The target is the chi subunit of DNA polymerase III from Hyphomicrobiales, part of the machinery that copies bacterial DNA. The site runs from an exposed stretch around its W50, F57 and P59, bordered by acidic residues, past a helix carrying L21, K24 and R28, to strands bearing Y7, W135 and W143. The binder is a 68-residue minibinder with three helices, and every mutation below is made in it. All structures and effects here come from computation, and none has been confirmed by experiment.

Target sequence: MTEVLFYQMTSQPLEKALPALLEKCLERKWKVVVQAAAPERIAALDDALWTYSDDSFLPHAADGDGAEETIWLTTTELNPNGAHVRVLVDGAQPPDLASYARALILFDGHDPEALDATRAQWRTLKSAGHEVTYWRQAEDGRWKREA

Starting binder sequence: QLSIKQQLRIKTIGRRFYKKNIAPFLSPEDAKAIDSIFVSIQQELLDKLYAGKGDDDDDFIDDLNKNQ

In silico complex, binder last:
């Protein structure tokens, strides 16, 4: 079974929350696939990861076949680098998660359509037998468990 | 002279340039062999950067919250 974590972003935008999550993944020596719903969003996230810090860097790629990447950004459902962690952003629909140890679903807590879509994803993934938890971002940026 | 993170950035830039502008003009064997050198260097730098860090799934959210 896959541990699925829902991250409701409120006090920080995706461009800040995502690099922080990815740094913690790499500290654990995890490989990651980041899935977004649109190519324009992949391009924007690629740029954000190049510029998020003057003192830090996350090796990543959005092009190629993804096979030898630590962090691969894609709109596809593929897992070419054999990642056990999948991060879904911007409303991307989760593929079959059975091969992953962990899925991280980040969504905009200020968008009513994102909230509704996330509730539907929660029900679907819980019904599929995954262990799901829900985390809300507090005003100070900390993640607090809601469910 | 350069930090490990700066070295990772430079190597990632070089690998991106290589894959876009040089690899298409090589045999698949040669392109893969050269890319493997980039990948090995990247992995060595990551190993150095995160030396002493373990795979501890139970602390992930706590670690994330430490610097928020």
């Amino acid at each position: 079974m896959t541990e699925v974590l829902f991250y409701q972003m409120t006090s920080q935008p995706l461009e800040k929350a995502l690099p922080a999550l990815l740094e913690k993944c790499l500290e654990r020596k995890w490989k990651v696939v980041v899935q977004a719903a649109a190519p324009e969003r992949i391009a924007a996230l690629d740029d954000a990861l190049w510029t998020y810090s003057d003192d830090s860097f996350l090796p990543h790629a959005a092009d190629g076949d993804g096979a030898e990447e630590t962090i691969w950004l894609t709109t596809t459902e593929l897992n070419p680098n054999g990642a056990h962690v999948r991060v879904l952003v911007d409303g991307a629909q989760p593929p079959d998660l059975a091969s992953y140890a962990r899925a991280l679903i980040l969504f905009d807590g200020h968008d009513p359509e994102a909230l509704d879509a996330t509730r539907a994803q929660w029900r679907t993934l819980k019904s599929a037998g995954h262990e799901v938890t829900y985390w809300r971002q507090a005003e100070d940026g900390r993640w607090k468990r809601e469910a | 002279q350069l930090s490990i993170k700066q070295q990772l950035r430079i190597k990632t830039i070089g690998r991106r340039f290589y894959k876009k502008n040089i690899a298409p003009f090589l045999s698949p064997e040669d392109a893969k062999a050269i890319d493997s050198i980039f990948v090995s260097i990247q992995q060595e730098l990551l190993d150095k950067l995160y030396a002493g860090k373990g795979d501890d799934d139970d602390d992930f959210i706590d670690d994330l919250n430490k610097n928020q």

What happens when the starting design takes L8Y in the first helix, L46V in the second and N67S near the C-terminus?

Result: The design is predicted to bind more weakly. L8 only grazes the target's F57 and P59, whereas tyrosine rests against both and hydrogen-bonds to the F57 backbone. The shorter valine at 46 gives up the target's P59 and T70 for L26, and position 67 stays marginal. Binder R16 also switches its salt bridge from target D46 to D47. These shifts may outweigh what tyrosine adds, but no single mutation can be blamed.

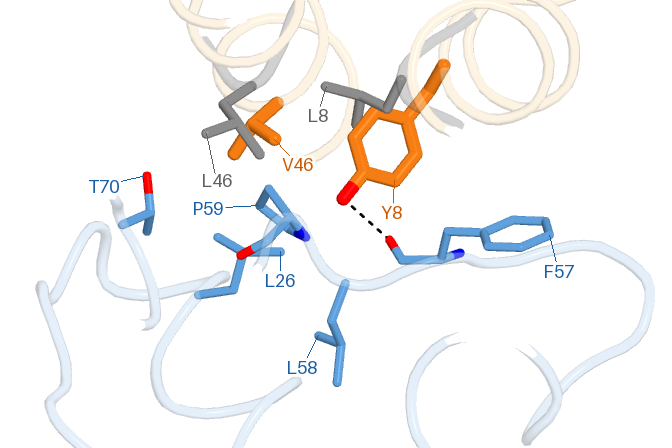
L8Y and L46V near the target's L26, F57, P59 and T70, with old side chains in gray, new ones in orange and target residues in blue. In every panel, a dashed line is a polar contact in that particular model; the text goes by what most predictions agree on, which may be fewer bonds.

How does the binder fare with K19R in the first helix and D57F in the loop before the third?

Result: This pair is expected to reduce affinity. Arginine keeps the lysine's salt bridge to target E69 and adds one to target D63. Phenylalanine still lies against the target's W30 and R102 and reaches L5, but it cannot pair with the charge of R102 as aspartate does. Binder I13 also loses touch with target W50. The lost pairing could be the cost, though the two mutations are not tested apart.

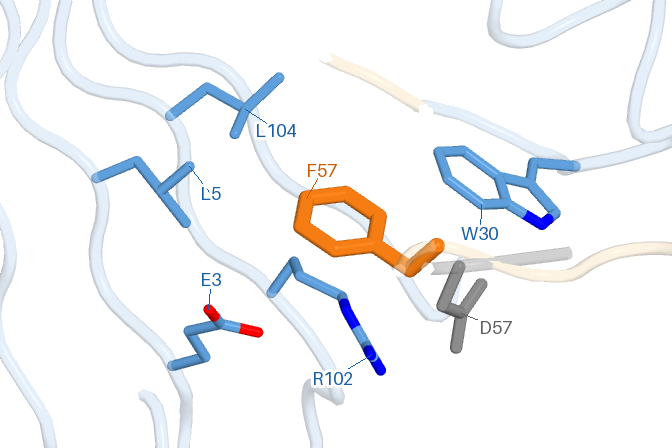
D57F beside the target's L5, W30 and R102.

What does R9L, in the first helix, do on its own?

Result: By the model, the design is less likely to bind. R9 lies against the target's W50 and F57 while hydrogen-bonding to the backbone of W50, S53 and S56. Leucine retains only the F57 contact. Arginine seems to suit this spot because its long stem covers aromatic rings while its tip donates hydrogen bonds, and leucine can do only part of that job.

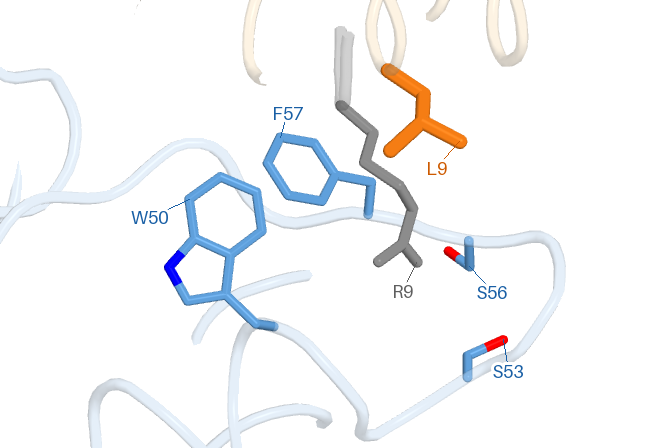
R9L among the target's W50, S53, S56 and F57.

What follows from combining R16Y in the first helix with N65D in the third?

Result: Weaker binding is predicted. Tyrosine preserves the contact that R16 makes with target W50, but loses the salt bridge to D46 and the hydrogen bond to the H60 backbone. N65 sits against the target's R142 and W143, with hydrogen bonds involving the backbone of each, whereas aspartate here merely brushes W135. Both ends of the interface give something up, so this design alone cannot say which loss matters.

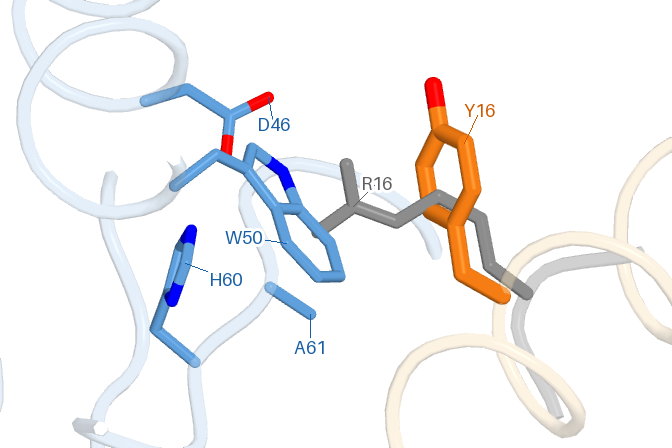
R16Y with the target's D46, W50 and H60.

How does the first helix respond to a negative charge, L8D?

Result: The mutation is expected to reduce affinity. Leucine's faint contact with target F57 and P59 becomes a faint contact with F57 alone, too small a difference to explain much. Nearby, binder K5 slips off target S56 and binder T12 off F57. Aspartate favors helices less than leucine does and is poorly suited to a nonpolar surface, so it may disturb how this helix sits.

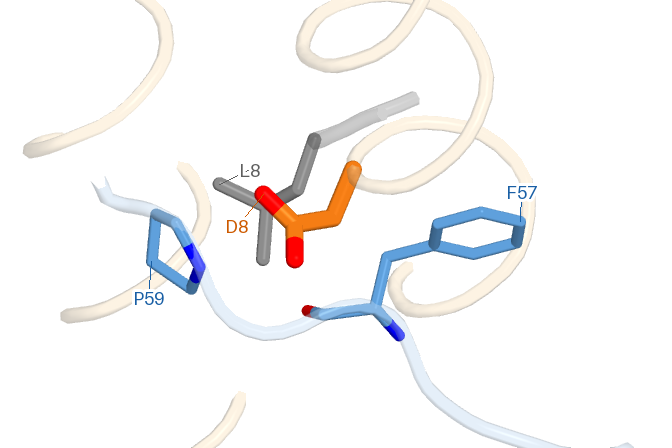
L8D next to the target's F57 and P59.

What does N65D do when it is the only mutation?

Result: Predicted binding is about the same. Aspartate keeps the backbone hydrogen bond to target R142 and lets go of asparagine's other contacts with R142 and W143, apparently at little cost. That points to R16Y as the likelier source of the loss when the two are combined.

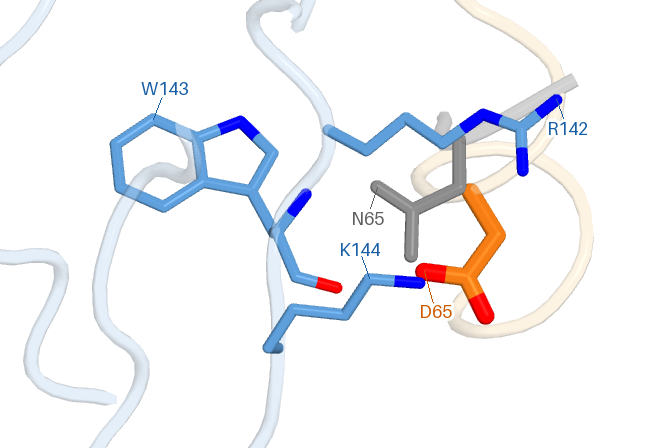
N65D near the target's R142 and W143.

What if Q42M in the second helix comes together with L64E and N65A in the third?

Result: The model finds the design about as likely to bind as the running best. Methionine loses glutamine's hydrogen bond to target T70 and only skims P59. L64 rests on the target's A20, L21, K24 and W143, but neither the glutamate replacing it nor the alanine at 65 holds a lasting contact. Binder I61 picks up target W143, which might compensate in part. Still, the contacts do not explain why so much can go with so little effect.

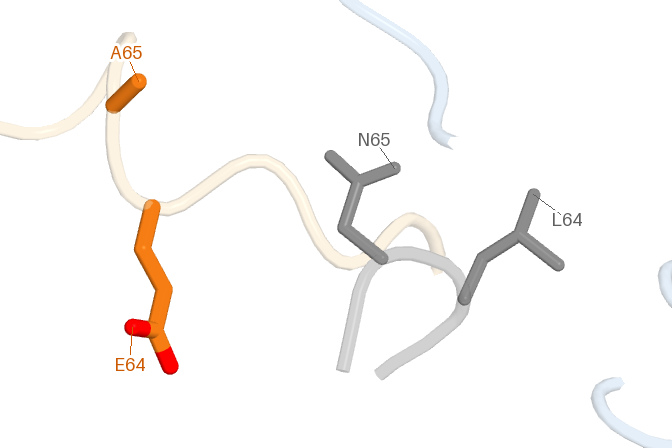
L64E and N65A, with the old binder laid onto the new pose and no target residue close enough to be drawn.

What comes of removing a charge from the loop with D56N?

Result: Expected affinity is essentially unchanged. The backbone of D56 hydrogen-bonds to target R28, while asparagine makes no consistent contact, and the neighboring binder D57 moves off the target's W30 and R102. These loop contacts appear dispensable, which also casts doubt on them as the explanation for the design containing D57F.

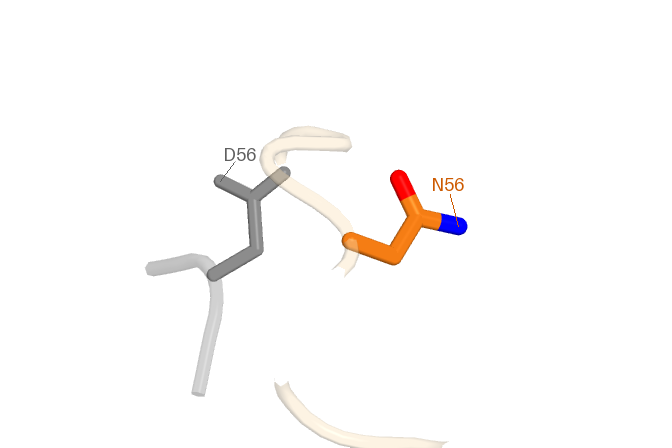
D56N, with the old binder laid onto the new pose and no target residue within drawing range.

How do R16H in the first helix and G54A in the loop affect the design?

Result: Together they make it less likely to bind, by the model. Histidine, like tyrosine, stays against target W50 but forms neither the salt bridge to D46 nor the hydrogen bond to the H60 backbone. Position 54 just brushes the target's E27 and R28, both before and after. Alanine could restrict the loop, but the same losses with two different replacements suggest that arginine's reach and charge matter at 16.

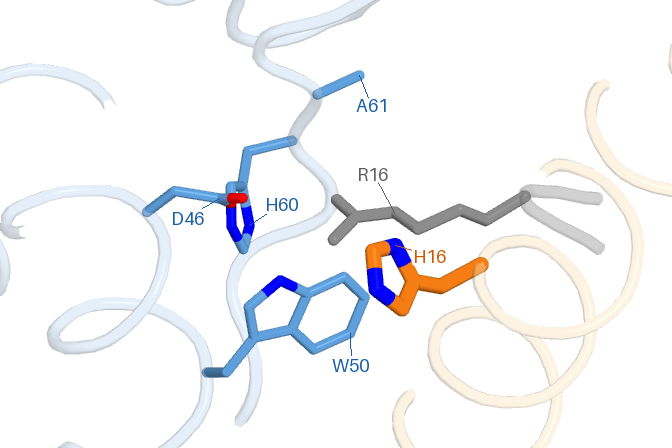
R16H facing the target's D46, W50 and H60.

What is the effect of I13L in the first helix together with I61T in the third?

Result: The design is predicted to bind more tightly, and it becomes the running best, with both mutations carried forward. Leucine at 13 lies against target W50, just as isoleucine does. At 61, isoleucine touches the target's L5, Y7 and W135. Threonine gives up L5, reaches W143 and hydrogen-bonds to Y7.

Threonine offers a methyl group to the aromatic rings and a hydroxyl to the tyrosine, which makes it a plausible source of the gain. Leucine favors a helix more than isoleucine does, however, and may contribute too. The gain comes despite lost loop contacts at binder D56 and D57.

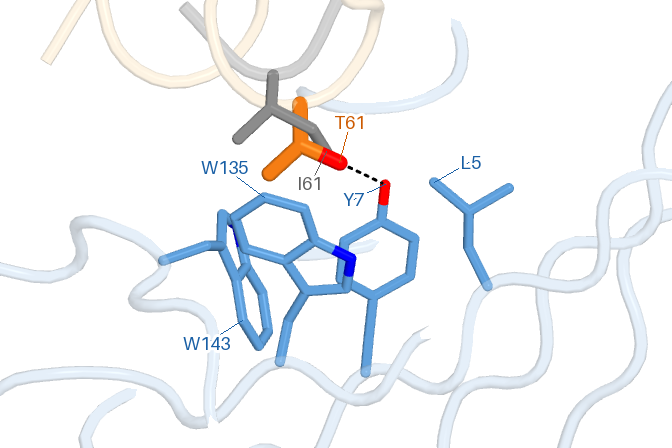
I61T among the target's L5, Y7, W135 and W143.

Starting from this running best, what do L8V in the first helix and K53E in the loop do?

Result: Much weaker binding is predicted. In the running best, K53 forms a salt bridge with target E27, and its backbone hydrogen-bonds to target K29. Glutamate loses both and puts a negative charge beside E27. Trading attraction for repulsion is the likeliest cause. Valine at 8 only grazes target F57, but it may share the blame, since every design that replaces L8 is predicted to bind more weakly.

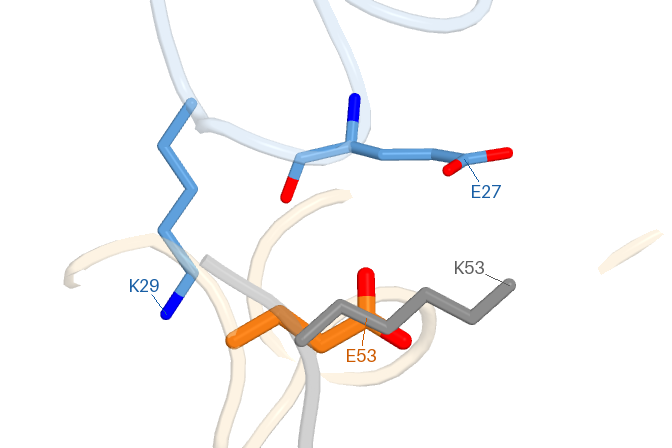
K53E beside the target's E27 and K29.

What happens when Q68R changes the binder's last residue?

Result: Predicted affinity holds about steady, and the mutation is not kept. Glutamine has only a glancing contact with target R142 in the running best. Arginine settles against G141 and R142, with its backbone hydrogen-bonded to the latter. Chain ends tend to be mobile, which may be why the added contacts count for little.

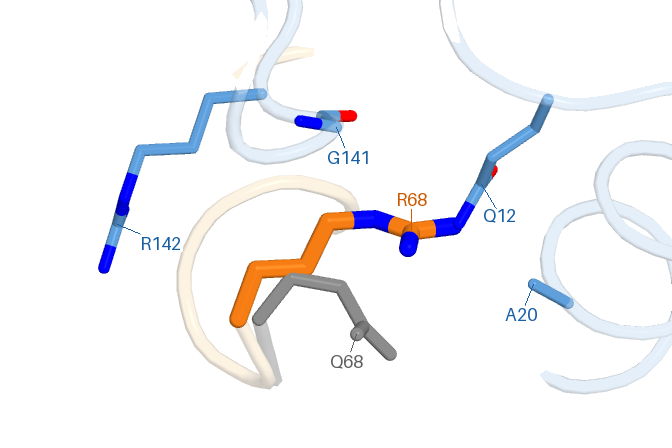
Q68R near the target's G141 and R142.

And what of K5I, near the start of the first helix?

Result: This mutation is expected to enhance affinity, and it joins the running best. Lysine touches target S56, while isoleucine lies against both D55 and S56. Further along the helix, binder R16 regains its hydrogen bond to the target's H60 backbone. Although this target loop is acidic, the lysine makes no salt bridge there, so a compact nonpolar side chain may simply fit its surface better.

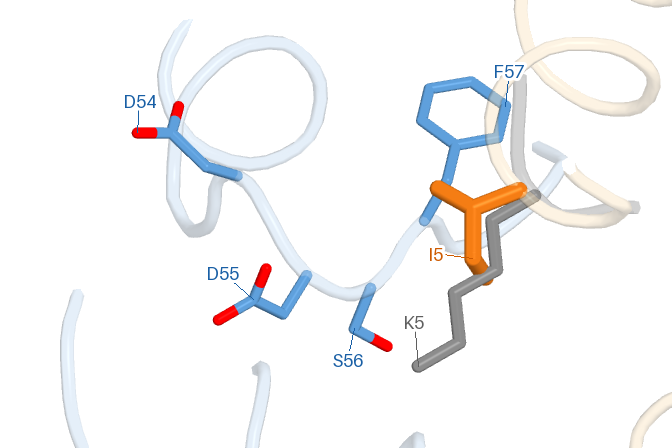
K5I against the target loop from D54 to F57.

What do R15S in the first helix and V39L in the second bring about?

Result: By the model, the design is far less likely to bind. R15 forms a salt bridge with target E69, and the short, neutral serine makes no sustained contact. Leucine at 39 touches target E68, as valine does. Binder R9 also loses its hydrogen bond to the target's S56 backbone, and new contacts with the target's F57, A67 and E68 do not make up the difference. The missing salt bridge is the natural suspect, though the extra bulk at 39 cannot be ruled out.

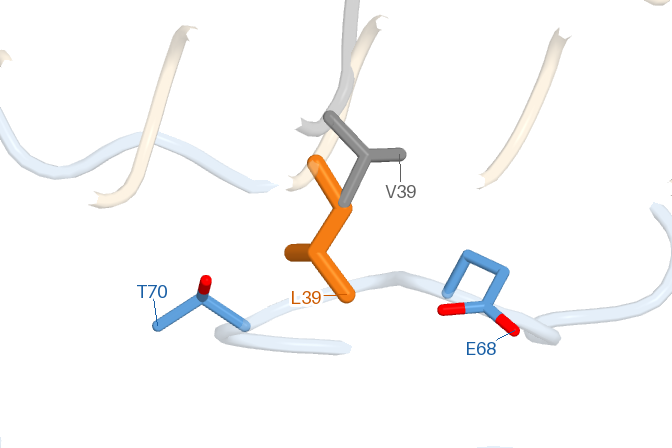
V39L near the target's E68 and T70.

How does the design fare with Q42E in the second helix, D59E in the loop and N67S near the C-terminus?

Result: It is predicted to bind more tightly, and all three mutations enter the running best. The contacts offer no clear reason. Glutamate at 42 keeps glutamine's contact with target P59 and its hydrogen bond to T70, which a charged acceptor might strengthen. Position 59 goes from skimming the target's R28 and W135 to sitting near the like charge of E3, which ought to be unfavorable. Position 67 still only grazes target K24. N67S also appears in an earlier design with weaker predicted binding, and none of the three can be credited alone.

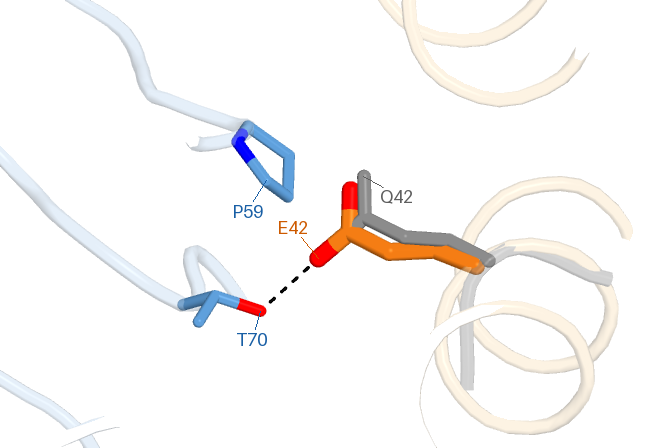
Q42E with the target's P59 and T70.

What results from A51P, just after the second helix, combined with D56N in the loop?

Result: The pair is expected to reduce affinity, so neither mutation is kept. Alanine has no regular partner on the target, and proline only brushes K29. Position 56 loses its faint contact with target R28, and binder K53 no longer rests against target E27. Because D56N alone makes little predicted difference in an earlier design, proline is the likelier cause, perhaps by constraining the backbone that positions K53.

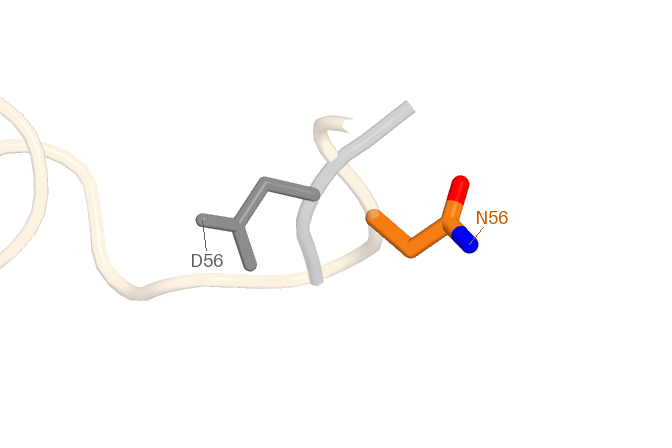
D56N, with no target residue near enough to be drawn.

The best design overall carries K5I, I13L, Q42E, D59E, I61T and N67S. It is predicted to bind much more tightly than the starting design, and the model is confident in its interface.

Final binder sequence: QLSIIQQLRIKTLGRRFYKKNIAPFLSPEDAKAIDSIFVSIEQELLDKLYAGKGDDDDEFTDDLNKSQ

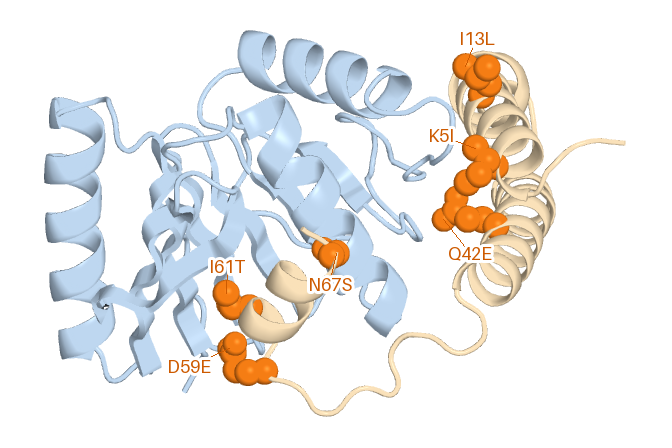
The whole final complex, with the target in pale blue, the binder in pale orange and the side chains that differ from the start as orange spheres.

What does this target want from a binder? Along the first helix, the predictions favor arginines. R9 reaches the backbone of the target's W50, S53 and S56, R16 spans its D46, W50 and H60, and R15, helped by K19, pairs with its E69. Around them, binder I5 fits the target's D55 and S56, binder T12 and L13 cover W50, and leucine remains the preferred residue at 8.

In the middle of the binder, the favored design places E42 and L46 against target P59, with E42 also accepting a hydrogen bond from T70, while Y50 and the positively charged K53 lie by target E27. In the third helix, F60 fills the space among the target's L21, C25, W30 and L104, although it is never varied. The small, polar T61 meets the target's Y7 and nearby tryptophans, and binder D63 pairs with the target's K24 and R28. Binder positions 56, 64, 65 and 68 appear more tolerant.

The predictions argue against leucine at 9 and aspartate at 8. Less directly, because these mutations come in combinations, they also disfavor removing the arginine at 15 or 16, placing an acid at 53 and introducing proline at 51.